Antibody mutations against a DUF982 protein

The target is a DUF982 domain-containing protein from Brucellaceae. The site is a largely helical surface bordered by loops, and the binder is an antibody Fv.

Target sequence: MNSAGLLRLEDSSMAWGKPVDVQLYGTGKYLIVTTTERAAESLLYEWPENSRGQEYQGALQACLADLEGLPNTARSSFIKAAKASCLTIRKSLQ

Starting design: VH: QVQLVQSGAEVKKPGSSVKVSCKASGGNFSDYVIHWVRQAPGQGLEWMGIIIVILDSAYYNQRFKGRVTITADESTSTAYMELSSLRSEDTAVYYCARPEKSFLRPEFKAVWGQGTLVTVSS VL: DIVMTQTPLSLSVTPGQPASISCRSSQSLLYIGGKTRLHWYLQKPGQSPQLLIYEVSNRASGVPDRFSGSGSGTDFTLKISRVEAEDVGVYYCMQLSIISMTFGQGTKLEIK

Predicted structure:
Amino acid sequence: MNSAGLLRLEDSSMAWGKPVDVQLYGTGKYLIVTTTERAAESLLYEWPENSRGQEYQGALQACLADLEGLPNTARSSFIKAAKASCLTIRKSLQ
Amino acid sequence: QVQLVQSGAEVKKPGSSVKVSCKASGGNFSDYVIHWVRQAPGQGLEWMGIIIVILDSAYYNQRFKGRVTITADESTSTAYMELSSLRSEDTAVYYCARPEKSFLRPEFKAVWGQGTLVTVSS
Amino acid sequence: DIVMTQTPLSLSVTPGQPASISCRSSQSLLYIGGKTRLHWYLQKPGQSPQLLIYEVSNRASGVPDRFSGSGSGTDFTLKISRVEAEDVGVYYCMQLSIISMTFGQGTKLEIK
């Protein structure tokens, strides 16, 4: 009915079944990423500036595709970008 | 510190096109997200679109689809907005704006260009 | 398309009196994860817009505490507890998603 971008404002199925807990900027605090939108937000505005290579761009593209309702690998691409950027990922306790 | 400097005012005839530039200084231009917003005389703000520079990907307000093209040139750290098939109602001040580092964090701010007046008249 | 509707479109207030501006969106602005991406901007005469309130109720740095925001879902309110002369301008509610932005029509605040 309504086109692509607006569907993501309506509590859609973009929620990730397993969170990704990533440590951005220094130590002590983890960002708990449970949705593609939060992932895209962190990539665009919170990601280390010198860590924006191929894996970062791939993750951003995959997240944007997910927000448009297209086939994608958003969660796995985000994990790959975090690892390529040497960011700490911890196991979520729940 | 980030600054955005726009090209100067233009007078255009109906049916022509205009291309407004927005030159950025400070920071790493490839990391920029740049919005374009216009304001007709006595009217409110109207979002035109966005470019994500590192992906060279632009997204548009559907009200302008087919008439607006947003691009970036990393070699000159300059974003461009081109509006074609100009009409008199396209007379407005056109702004570029860049969200600061964390516009989705508790304190969201944006850096705005000074604006570019485009006048469309016979 | 999200439509943002502000009321009133014009407001004339005696200095020292309160003012209230309503904003209604055509769709919920609540995202998964609990954030509501509704913001308020002030454009003073001759200036570019400046942020007042982000995510419904959070004041931007340097914004006096006489400004407050509230609301949820589709209905939002900006309040000024005591209007001062420097508060004149046009107030906008705005939604911001990752790749889109929508403004309300604006509310012009004037001093009587």

All structures and binding changes here are computed predictions, not measurements. Each step is compared with the working design, the best so far, and mutations are kept only where stated. Numbering is sequential along each chain. Antibody residues are marked heavy or light, and unmarked residues belong to the target.

Step 1. Where does valine in place of light Ile32 stand against the starting design?

Result: Level in predicted binding. This CDR-L1 side chain keeps its contact with target Thr35 and loses Ser12, which appears to contribute little.

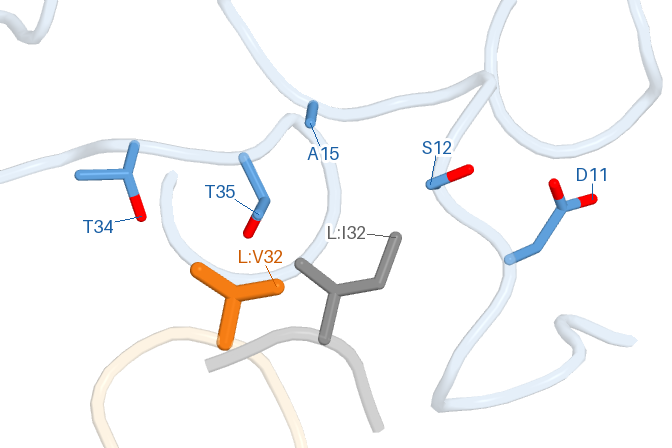
Valine (orange) replaces light Ile32 (gray), with target residues including Ser12 and Thr35 in blue. Dashes in these pictures mark polar contacts in a single prediction; only those that persist from model to model count as bonds in the text.

Step 2. Is phenylalanine in place of heavy Leu55 a gain, a loss or neutral?

Result: A large predicted loss. The CDR-H2 leucine rests against target Gln57, Leu60 and Gln61. The variant cannot be placed reliably, perhaps because the ring is too bulky for this helical patch.

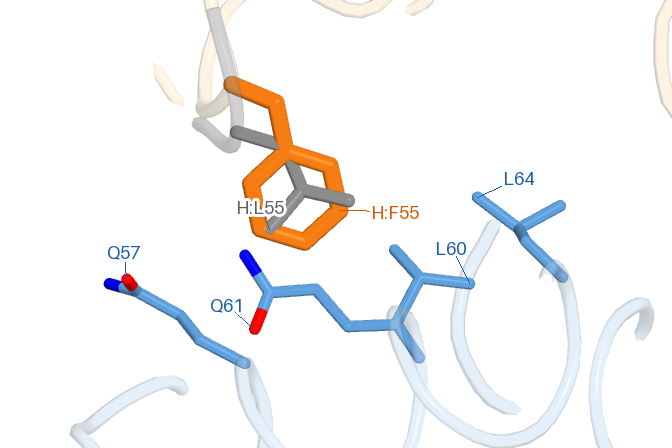
Phenylalanine replaces heavy Leu55, with target Gln57, Leu60 and Gln61.

Step 3. How does binding shift, if at all, with lysine in place of heavy Ser102?

Result: It is predicted to shift downward. The CDR-H3 serine grazes target Tyr45, whereas lysine forms a salt bridge with Glu49. The antibody moves and light Ile32 leaves Ser12, so the rearrangement may cost more than the charge pair provides.

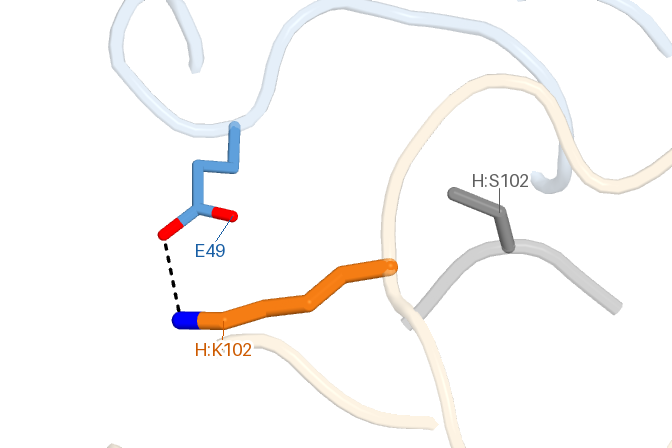
Lysine replaces heavy Ser102 near target Glu49, with the old binder overlaid on the new pose.

Step 4. Where does valine in place of heavy Glu100 stand?

Result: Level with the working design in the model. The CDR-H3 glutamate only brushes target Tyr45, and valine makes no lasting contact. The antibody resettles and gains contacts, including a hydrogen bond from heavy His35 to Tyr45, without net benefit.

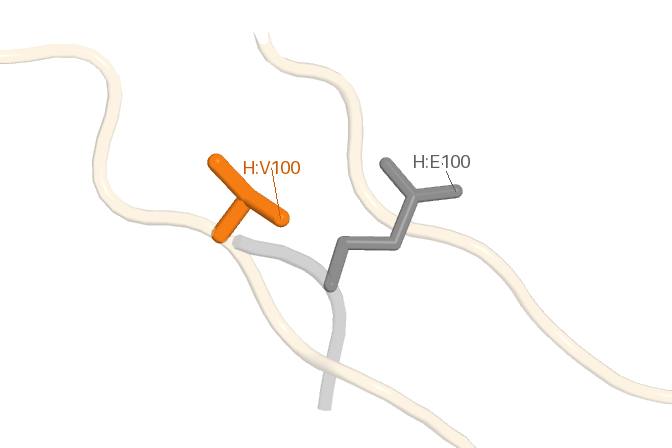
Valine replaces heavy Glu100, with no target residue close enough to show.

Step 5. Do glutamine in place of heavy Asp31 and glutamate in place of heavy Ile54 give a gain, a loss or neither?

Result: A large predicted loss. Both original residues touch target Arg52. Glutamine in CDR-H1 trades the salt bridge to it for a hydrogen bond to the Glu49 backbone, while glutamate in CDR-H2 keeps only Tyr56 and Gln57. Either mutation could be responsible.

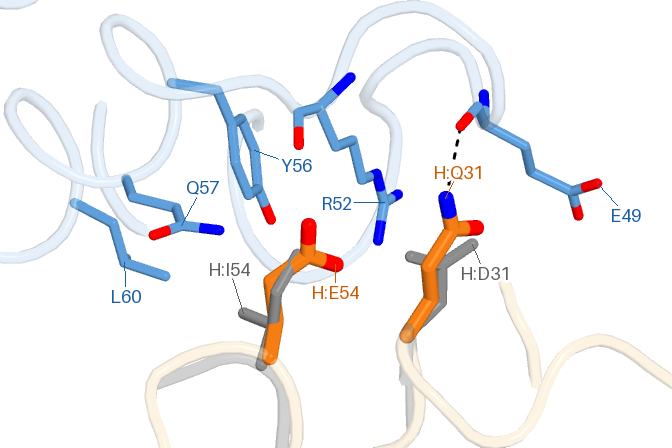
Glutamine replaces heavy Asp31 and glutamate heavy Ile54, with target Glu49, Arg52 and Tyr56.

Step 6. How does binding shift with tyrosine in place of both heavy Ile54 and light Arg37?

Result: Sharply downward in the prediction, with no dependable structure. Tyrosine cannot reproduce the CDR-L1 arginine's salt bridges to target Glu37 and Glu41, and may crowd the isoleucine's site. The two effects are not separated.

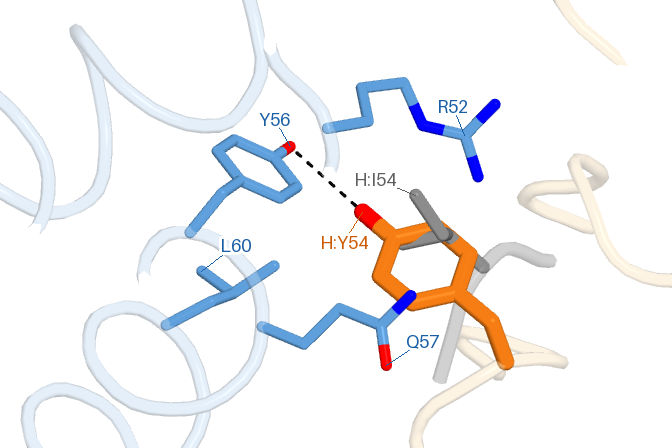
Tyrosine replaces heavy Ile54, with target Arg52, Tyr56 and Gln57.

Step 7. Where does glutamine in place of heavy Ile54 stand?

Result: Far behind in predicted binding, with its placement uncertain. Isoleucine's nonpolar contact with target Arg52, Tyr56 and Gln57 seems important, at least in this version of the antibody.

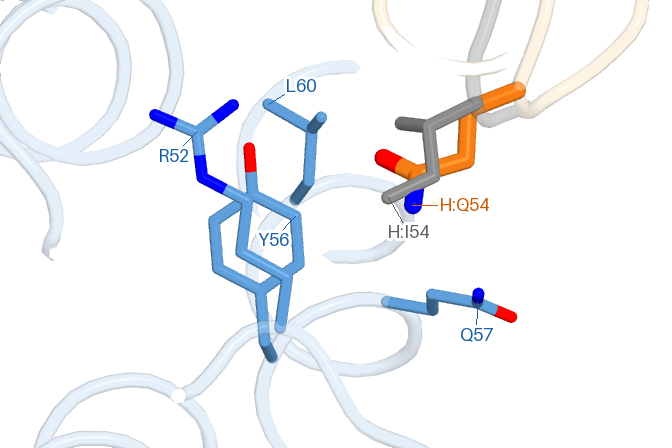
Glutamine replaces heavy Ile54, with target Arg52, Tyr56 and Gln57.

Step 8. Is proline in place of light Ile98 a gain, a loss or neutral?

Result: A predicted gain, and it is kept. This CDR-L3 position retains target Glu37 and Leu67, exchanges Glu41 for Ala40, and adds a hydrogen bond from its backbone to Tyr45. Heavy His35 and heavy Phe108 also engage Tyr45. Proline may favor a loop shape that seats both chains around that tyrosine.

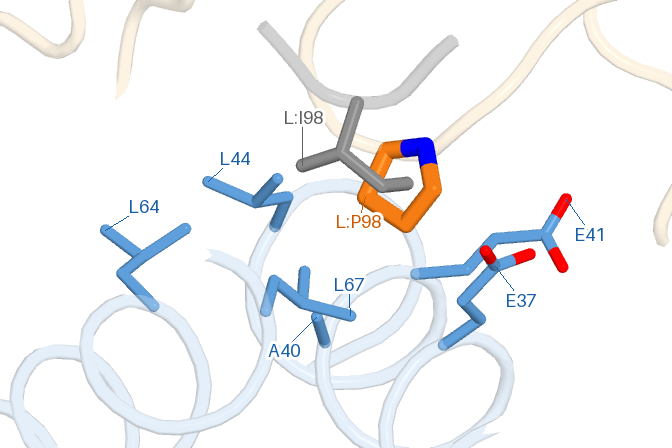
Proline replaces light Ile98, with target Glu37, Ala40 and Leu67.

Step 9. How does binding shift with alanine in place of light Ile32 and arginine in place of light Pro98?

Result: Steeply downward in the model. Alanine gives up the contact isoleucine now makes with target Ala15. Arginine pairs with Glu37 but loses Ala40, Leu67 and the bond to Tyr45, and the antibody moves.

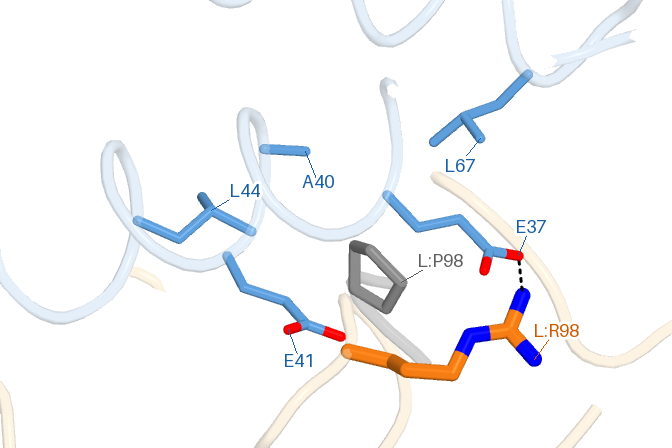
Arginine replaces light Pro98, with target Glu37, Ala40 and Leu67.

Step 10. Where does arginine in place of both heavy His35 and heavy Ile52 stand?

Result: Far behind in computed binding, with no trustworthy pose. The CDR-H1 histidine hydrogen-bonds to target Tyr45, and the CDR-H2 isoleucine lies against Leu44. Two long, charged side chains probably fit poorly here, though neither is tested alone.

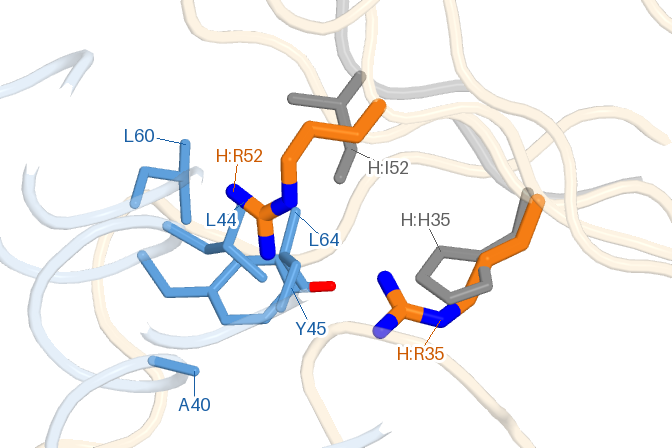
Arginines replace heavy His35 and heavy Ile52, overlaid on the earlier pose near target Leu44 and Tyr45.

Step 11. Is arginine in place of light Pro98, on its own, a gain, a loss or neutral?

Result: A large predicted loss, so this mutation could account for step 9. The salt bridge to target Glu37 again comes at the expense of proline's other contacts, and the heavy chain loses packing against Tyr45, Arg52 and Tyr56. Fit seems to outweigh charge here.

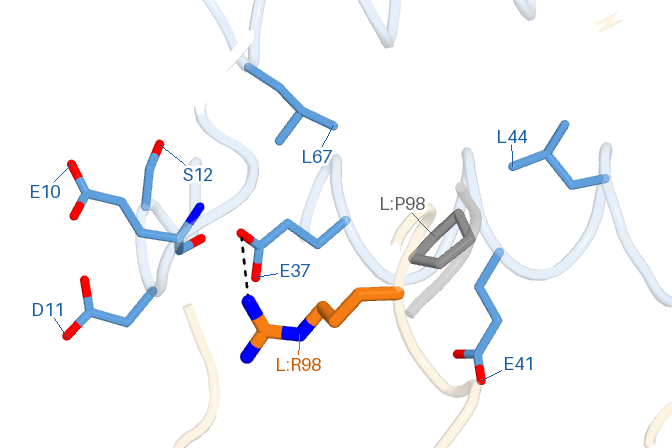
Arginine replaces light Pro98, with target Glu37, Glu41 and Leu44.

Step 12. How does binding shift with aspartate in place of heavy Pro106 and arginine in place of light Ser97?

Result: Upward in the prediction, and both are kept. Neither original residue holds a steady contact. Now the CDR-H3 aspartate forms a salt bridge with target Lys29, and the CDR-L3 arginine forms one with Glu37. As the pose adjusts, heavy Phe103 gains a backbone hydrogen bond with Lys29 and heavy Leu104 meets Tyr25. The credit belongs to the pair.

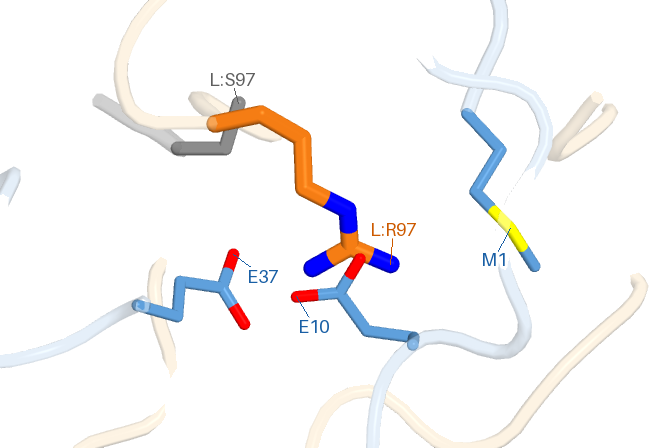
Arginine replaces light Ser97, with target Glu10 and Glu37.

Step 13. Where does the variant with leucine in place of heavy Ile52 and tryptophan in place of heavy Phe103 stand?

Result: Behind in predicted binding. Leucine still touches target Leu44. Tryptophan keeps most of phenylalanine's partners but loses Tyr30 and the backbone hydrogen bond with Lys29. The larger ring may suit this loop less well, although leucine could also contribute.

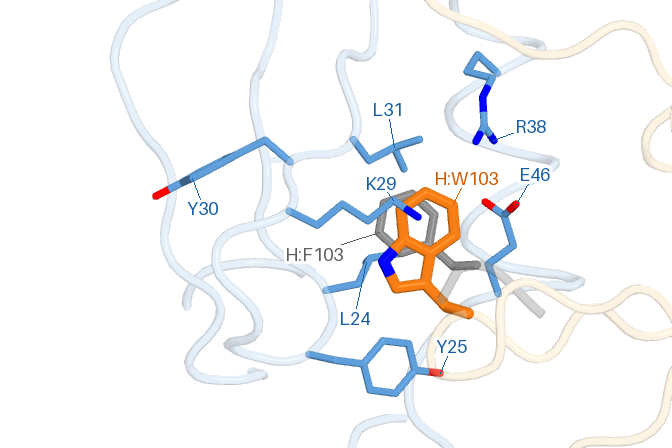
Tryptophan replaces heavy Phe103, with target Tyr25, Lys29 and Tyr30.

Step 14. Do alanine in place of heavy Leu55 and phenylalanine in place of light Pro98 give a gain, a loss or neither?

Result: A predicted loss. Phenylalanine reaches more of the target, including Leu44 and Leu64, and preserves the bond to Tyr45. Alanine, however, loses Gln57, Leu60 and Gln61, and the antibody moves. The added packing apparently does not compensate.

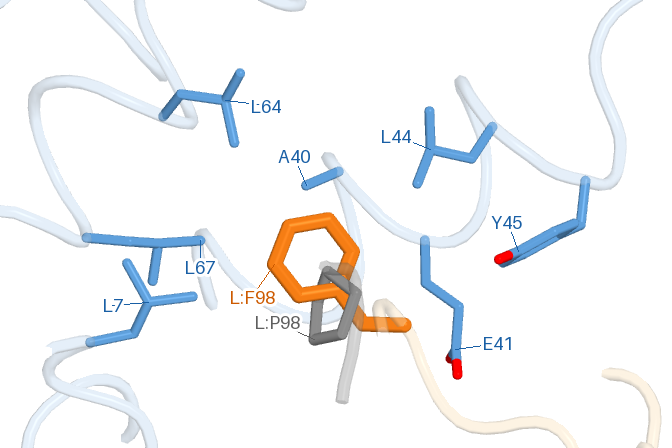
Phenylalanine replaces light Pro98, with target Leu44, Tyr45 and Leu64.

Step 15. How does binding shift with arginine in place of heavy Asp106 and leucine in place of light Tyr31?

Result: It hardly shifts in the model. The salt bridge to target Lys29 disappears, and the CDR-L1 contact moves from Glu37 to Arg38. A new salt bridge from light Arg37 to Glu46 may offset the lost one.

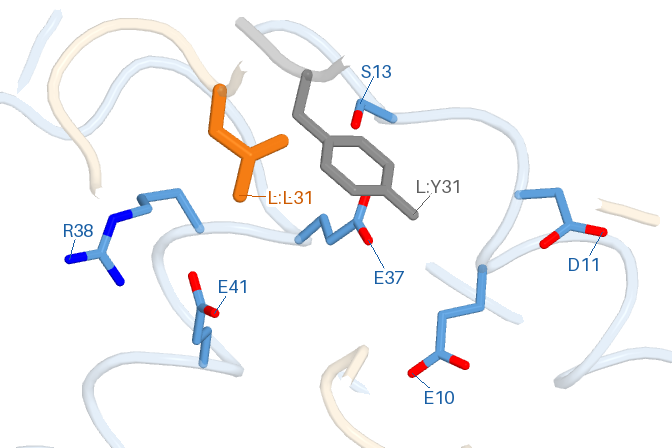
Leucine replaces light Tyr31, with target Glu37 and Arg38.

Step 16. Where does the variant with glutamine in place of heavy Ile54 and asparagine in place of light Ile32 stand?

Result: Level in predicted binding. Glutamine keeps target Tyr56 and Gln57 and hydrogen-bonds to the Arg52 backbone. Asparagine swaps Thr34 for Arg38 and bonds to the backbone of target Ile32. The contrast with step 7 may reflect the asparagine or the mutations kept since.

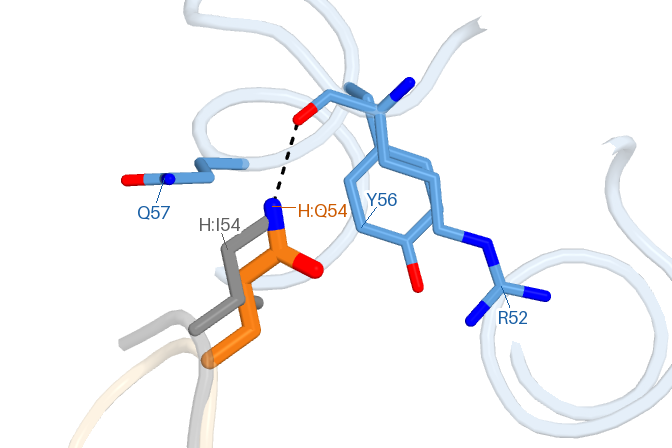
Glutamine replaces heavy Ile54, with target Arg52, Tyr56 and Gln57.

Step 17. Do leucine in place of light Gln27 and valine in place of light Pro98 give a gain, a loss or neither?

Result: Neither, by prediction. Leucine gives an idle CDR-L1 position a contact with target Glu10, while heavy Phe103 loses Lys29 and Leu31. Valine's backbone bonds to Glu41 and Tyr45, so the Tyr45 bond does not require proline.

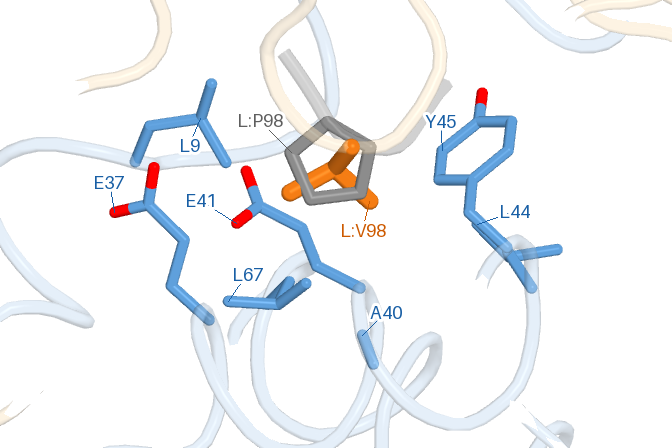
Valine replaces light Pro98, with target Glu37, Glu41 and Tyr45.

Step 18. How does binding shift with lysine in place of heavy Tyr59 and phenylalanine in place of light Ile32?

Result: Upward in the model, and both are kept. Lysine in CDR-H2 exchanges contact with target Leu64 for a salt bridge to Glu68. Phenylalanine leaves Thr34 and only skims Thr35. The charge pair is the likelier cause, but it is not tested alone.

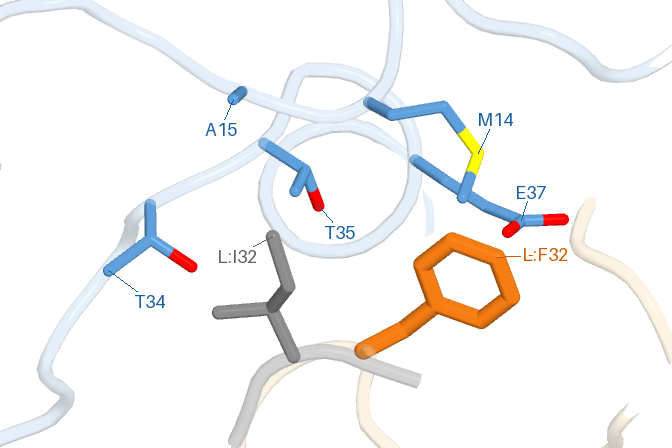
Phenylalanine replaces light Ile32, with target Thr34 and Thr35.

The best design carries light Phe32, light Arg97, light Pro98, heavy Lys59 and heavy Asp106, and is predicted to bind far better than the start.

Final design: VH: QVQLVQSGAEVKKPGSSVKVSCKASGGNFSDYVIHWVRQAPGQGLEWMGIIIVILDSAKYNQRFKGRVTITADESTSTAYMELSSLRSEDTAVYYCARPEKSFLRDEFKAVWGQGTLVTVSS VL: DIVMTQTPLSLSVTPGQPASISCRSSQSLLYFGGKTRLHWYLQKPGQSPQLLIYEVSNRASGVPDRFSGSGSGTDFTLKISRVEAEDVGVYYCMQLRPISMTFGQGTKLEIK

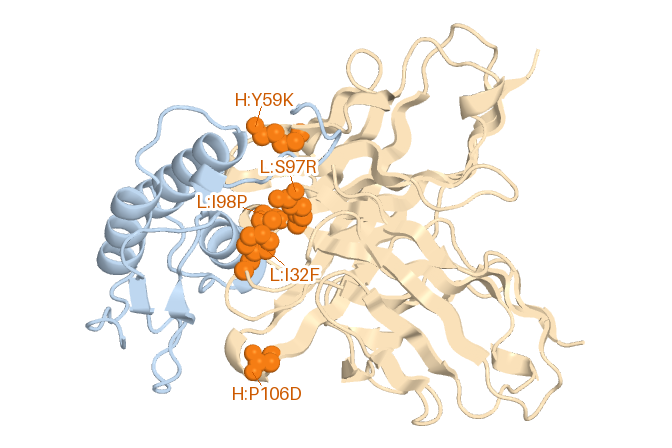
The final complex, with the target pale blue, the antibody pale orange and the mutated side chains as orange spheres.

The predictions favor a close fit around target Leu44 and Tyr45: nonpolar heavy Val33 and heavy Ile52, hydrogen-bonding heavy His35, and a compact residue at light 98, with proline best supported. Beside this core, they favor leucine at heavy 55, isoleucine as the safer choice at heavy 54, and heavy Phe103 against the loop containing Tyr25 and Lys29.

Around that packing, they favor complementary charges: heavy Asp31 and heavy Asp106 facing target Arg52 and Lys29, light Arg37 and light Arg97 facing Glu37, and heavy Lys59 facing Glu68. Light 32 appears tolerant. They disfavor phenylalanine at heavy 55, paired arginines at heavy 35 and 52, and salt bridges that come at the apparent cost of fit, as with arginine at light 98 or lysine at heavy 102.